Side-chain replacements in an antibody Fv against a Jeotgalibacillus flagellar protein

The site on this Jeotgalibacillus flagellar protein posed a problem of mixed chemistry. Its strands presented aliphatic side chains beside an aspartate, a helix carried arginine, histidine and glutamate, and the N-terminal loop was rich in proline. A binder had to cover nonpolar surface while leaving the nearby charges either paired or open to water.

Target sequence: MEHIRFNPIHTPPAAPVKKQPKQSGFADKLQQVLGEELKFSRHANERLASRNINITPDQWQRVSAKVSEADQKGVKDSLVLLDQAALIVSIQNRTVVTAIEKKDFNDQIFTGIDGTIILE

Starting Fv: VH: QVQLQQPGAELVKPGASVKLSCKASGYSHIFFELHWVKQRPGHGLEWIGEILPLLGPPNYNEKIQKKATLTADKSSSTAFMQLSSLTSEDSAVYYCARENMVNEYLVWGAGTTVTVSS VL: DILLTQSPAILSVSPGERVSFSCRASQSIGTNLHWYQQRTNGSPRLLIKYAYTPASGIPSRFSGSGSGTDFTLSINSVESEDIANYYCQQVNGAQLTFGSGTKLEIK

All structures and binding outcomes here were computational predictions, and none was measured. Residues were numbered sequentially along each chain, without an antibody numbering scheme.

In the starting model, heavy-chain F31 rested against target D77, I88 and V97, and heavy-chain M101 lay against target H43 and V97. Heavy-chain E33 and E50 formed salt bridges with target R42, while light-chain CDR3 met target R42 and E46. Each trial was made on, and compared with, the best design up to that point, called the parent sequence.

Trial 1. Heavy-chain I30K together with light-chain N32W gave a predicted gain. In heavy-chain CDR1, isoleucine had touched only target G112. Lysine kept that contact, hydrogen-bonded to the G112 backbone and placed its positive charge in a salt bridge with target D77. In light-chain CDR1, the asparagine had lacked a consistent partner, whereas the broad tryptophan ring lay against target P8 and R42. The Fv also shifted, bringing heavy-chain L55 to target I88 and heavy-chain E104 to target I9. Either replacement could have contributed, and both entered the parent sequence.

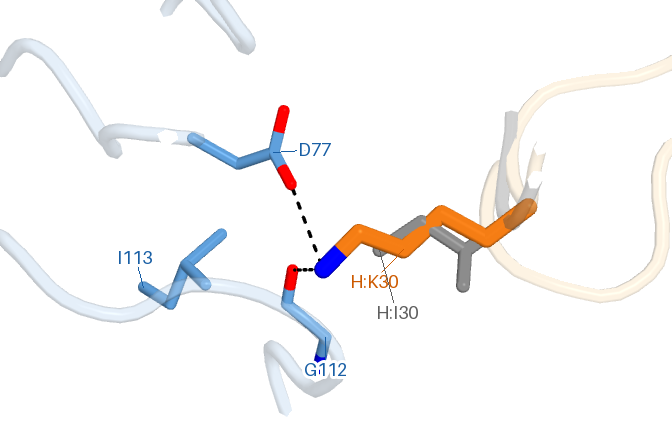
Heavy-chain I30K is shown with target D77, G112 and I113, with the old side chain in gray, the new one in orange and target residues in blue. Throughout, dashed lines are the polar contacts of just the one model drawn; some don't hold up in repeat predictions, and the text doesn't count them.

Trial 2. With heavy-chain F31H, predicted binding was weaker. Histidine formed a hydrogen bond to target D77 and stayed against V97, but lost the phenylalanine's contact with I88. The pose moved, separating heavy-chain K30 from target G112 and heavy-chain E104 from target I9, and breaking the backbone hydrogen bond from light-chain G93 to target R42. The smaller, more polar ring probably covered the aliphatic strand surface less well. F31 was retained.

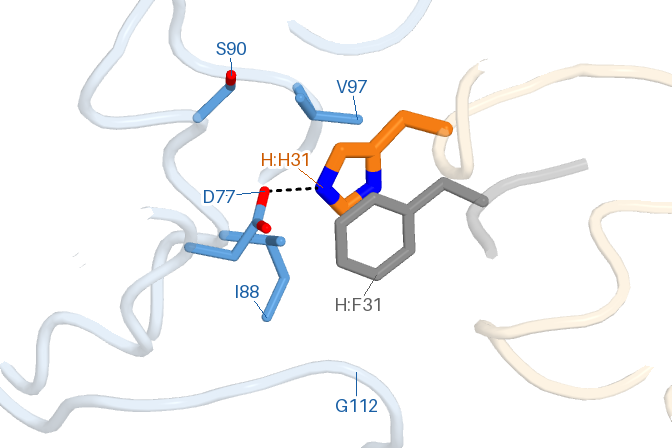
Heavy-chain F31H is shown with target D77, I88, S90, V97 and G112.

Trial 3. Light-chain W32Y and Y52T left predicted binding about the same. Tyrosine at 32 did not maintain the tryptophan's contacts with target P8 and R42, and threonine at 52, in CDR2, gave up those with target P12 and P13. Aromatic rings often stack well on proline, but these particular contacts appeared to contribute little. Neither replacement was kept.

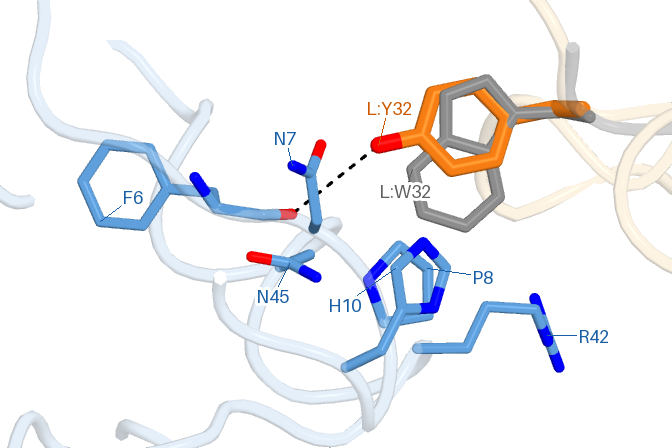
Light-chain W32Y is shown with target residues including P8, H10, R42 and N45.

Trial 4. The pairing of heavy-chain F31H with light-chain Y52T scored below the parent sequence. Histidine again exchanged contact with target I88 for a hydrogen bond to D77, and threonine again missed target P12 and P13. Heavy-chain K30 also came away from target G112, and light-chain A94 from target E46. Because F31H had produced a loss by itself, it was the likelier cause, and the pair was discarded.

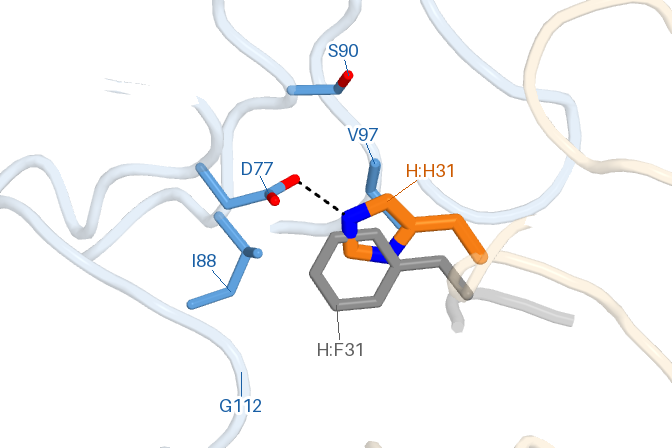
Heavy-chain F31H appears among target D77, I88, S90, V97 and G112.

Trial 5. Heavy-chain L55Q with light-chain A94H brought a large predicted loss. The leucine, in heavy-chain CDR2, had sat against target I88 and T98, while glutamine only grazed target R47. Histidine in light-chain CDR3 met target E46, as alanine had. The Fv changed position, and light-chain Y50 lost target H10. Removing a hydrophobic side chain from the strands and adding bulk beside the helix were both plausible causes, which this trial could not separate. The parent sequence stood.

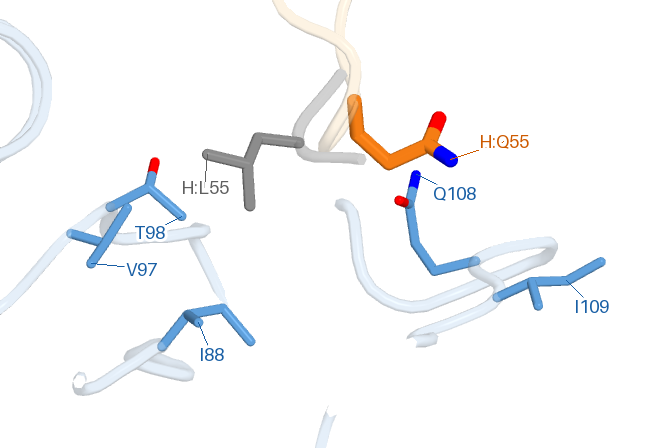
Heavy-chain L55Q is shown with target I88, V97, T98, Q108 and I109.

Trial 6. A variant carrying heavy-chain F31R and light-chain Y50H was predicted to bind worse. Arginine kept contact with target V97 and hydrogen-bonded to the backbone of T111 and G112, but left I88 and D77, forming no salt bridge with the aspartate. Histidine at 50 lost the tyrosine's contact with target H10. In the altered pose, light-chain L96 reached target R42, while light-chain Y52 and heavy-chain E104 parted from the target's N-terminal loop. The result fitted a preference for a nonpolar ring at heavy-chain 31, although Y50H may have shared the cost. Both replacements were dropped.

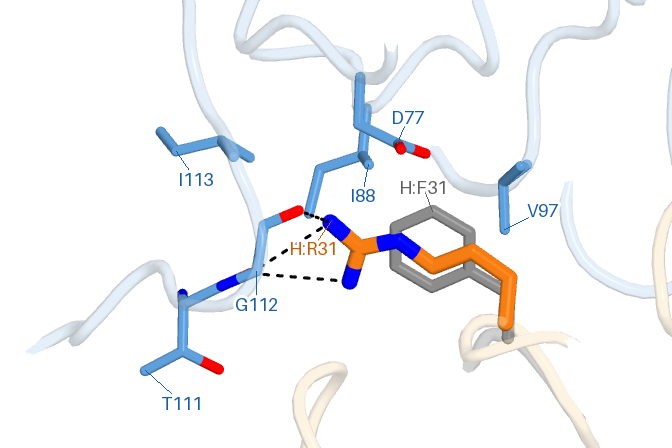
Heavy-chain F31R is shown with target D77, I88, V97, T111, G112 and I113.

Trial 7. Light-chain N92L made predicted binding stronger. The asparagine, in CDR3, had made no lasting contact with the target, and leucine only brushed target E46. So marginal a contact did not explain the gain, although an effect on the loop's conformation was possible. L92 was carried forward.

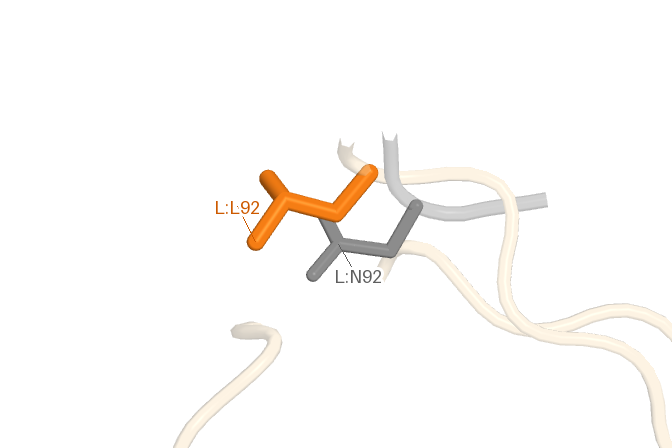
Light-chain N92L is shown with no target residue near enough to be drawn.

Trial 8. After light-chain T53Q and P54L, predicted binding was essentially unchanged. The threonine's faint contacts with target H10 and P12 disappeared, as did the contact of light-chain Y50 with H10. Neither proline nor leucine at 54 engaged the target. This edge of CDR2 seemed to bear little of the interaction, and the parent sequence was kept.

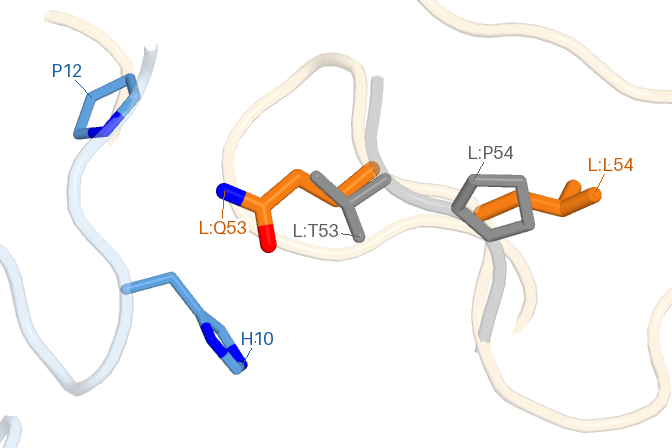
Light-chain T53Q and P54L are shown with target H10 and P12.

Trial 9. Heavy-chain M101L combined with light-chain A94K scored far below the parent sequence. In heavy-chain CDR3, the flexible methionine had spanned target H43 and V97, whereas the shorter, branched leucine reached only V97. Lysine at 94 lay against target E46 without forming a salt bridge, despite their opposite charges. Heavy-chain E104 also lost target I9. Reduced reach at 101, extra bulk at 94 or both may have been responsible, and neither replacement was adopted.

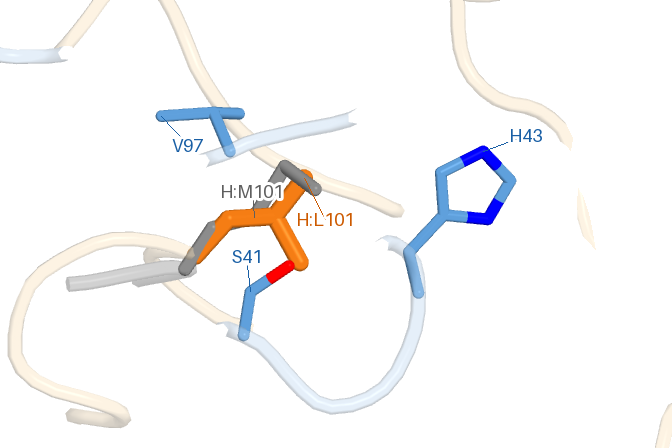
Heavy-chain M101L is shown with target S41, H43 and V97.

Trial 10. Light-chain T31S scored about level with the parent sequence. Both side chains at this CDR1 position only skimmed target P12, so the missing methyl group probably mattered little. Heavy-chain E104 lost target I9 without evident cost, suggesting that this contact was dispensable. T31 stayed.

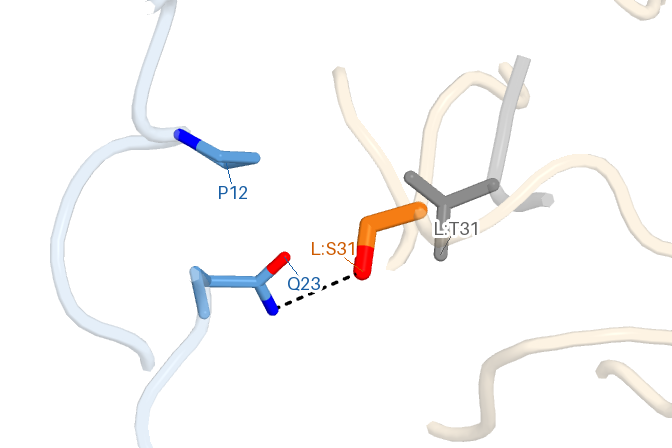
Light-chain T31S is shown with target P12 and Q23.

Trial 11. Light-chain T53Q on its own produced no clear predicted change. As in trial 8, glutamine gave up the threonine's glancing contacts with target H10 and P12, and light-chain Y50 disengaged from H10. This supported a minor role for that stretch of the target loop. The replacement was not retained.

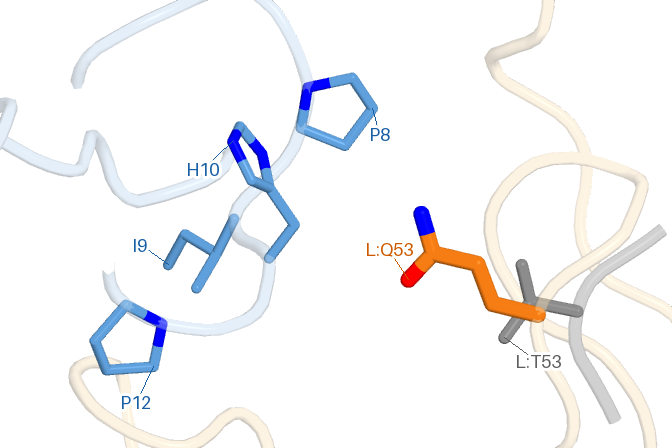
Light-chain T53Q is shown with target P8, I9, H10 and P12.

Trial 12. With heavy-chain E33L and P57M, the Fv was predicted to bind better. Position 33, in CDR1, traded a salt bridge with target R42 for leucine contact with target H43. In CDR2, methionine lightly touched target R47 and Q108, where proline had had no regular partner. Heavy-chain F31, L54 and L55 gained contacts with target S90, I88 and I100, respectively, while heavy-chain L52 lost target H43. Broader packing may have outweighed the lost charge pair, particularly as other heavy-chain glutamates remained to pair with R42. Both replacements joined the parent sequence, their separate effects unresolved.

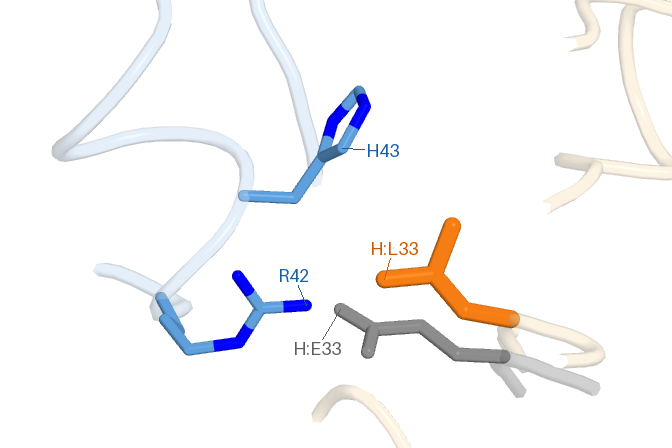
Heavy-chain E33L is shown with target R42 and H43.

Trial 13. Light-chain A94L resulted in a predicted loss. Leucine touched target H43 as well as E46, and new interactions included a salt bridge from heavy-chain E104 to target R5 and a backbone hydrogen bond from light-chain G93 to target R42. However, light-chain V91 and W32 both lost their packing with R42, and W32 also left target N45. The larger side chain may have disturbed the light chain's fit against the helix, a reading consistent with the earlier variants bearing histidine or lysine here. Alanine was kept.

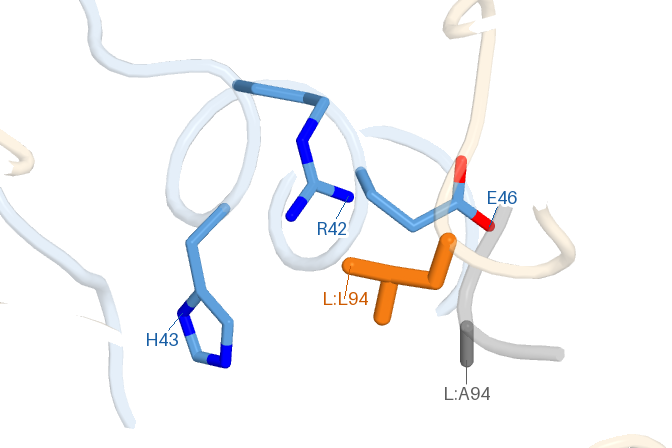
Light-chain A94L is shown with target R42, H43 and E46.

Trial 14. Heavy-chain L55Q and V102Y together made predicted binding much weaker. Glutamine touched target I88 in place of the leucine's hydrophobic partners, I100 and F110. Tyrosine, in CDR3, kept the valine's contact with target N93, added a hydrogen bond to it and reached T95. The Fv resettled, with heavy-chain E50, L52 and M57 engaging target H43, while heavy-chain L54 lost target I88 and light-chain W32 lost target R42 and N45. A second large loss involving L55Q cast suspicion on that replacement, though it was never tested alone. The pair was rejected.

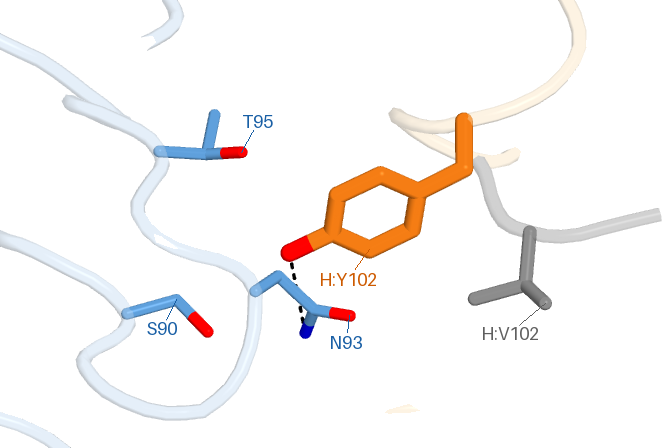
Heavy-chain V102Y is shown with target S90, N93 and T95, with the old binder superimposed on the new pose.

The best design was that of trial 12, carrying heavy-chain I30K, E33L and P57M and light-chain N32W and N92L. It was predicted to bind far better than the starting Fv, and its interface was modelled with confidence.

Final Fv: VH: QVQLQQPGAELVKPGASVKLSCKASGYSHKFFLLHWVKQRPGHGLEWIGEILPLLGMPNYNEKIQKKATLTADKSSSTAFMQLSSLTSEDSAVYYCARENMVNEYLVWGAGTTVTVSS VL: DILLTQSPAILSVSPGERVSFSCRASQSIGTWLHWYQQRTNGSPRLLIKYAYTPASGIPSRFSGSGSGTDFTLSINSVESEDIANYYCQQVLGAQLTFGSGTKLEIK

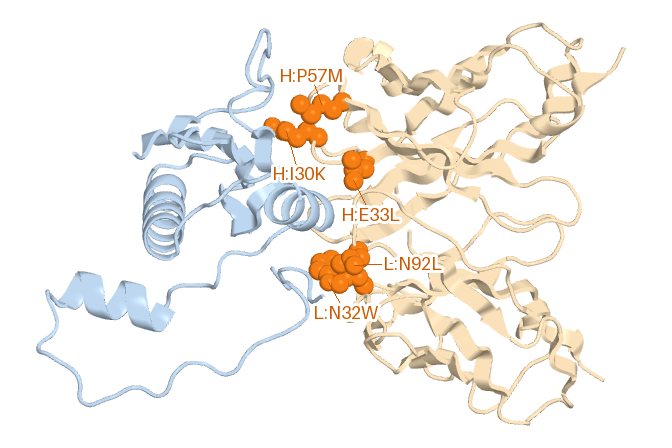
The whole final complex is shown with the target in pale blue, the binder in pale orange and the side chains that differ from the start as orange spheres.

Overall, the predictions favored hydrophobic coverage of the target's strands, with charged partners for target D77 and R42. Coverage came from heavy-chain F31 and L54 on target I88, heavy-chain L55 on target I100 and F110, and the long heavy-chain M101 between target V97 and H43, with heavy-chain L33 also against H43. Heavy-chain K30 paired with D77, and heavy-chain E50 and E99 with R42. Beside the target helix, the predictions favored leucine at light-chain 92 and a small residue at light-chain 94. Those two preferences and that for heavy-chain F31 had support from single replacements, while the others were inferred from paired replacements or modelled contacts.

The changes to avoid, on these predictions, were polar or charged residues at heavy-chain 31, bulk at light-chain 94 and, less certainly, glutamine at heavy-chain 55 or leucine at heavy-chain 101. Light-chain contacts with the proline-rich target loop appeared to matter little, and added hydrogen bonds did not rescue variants that gave up nonpolar contact with the strands.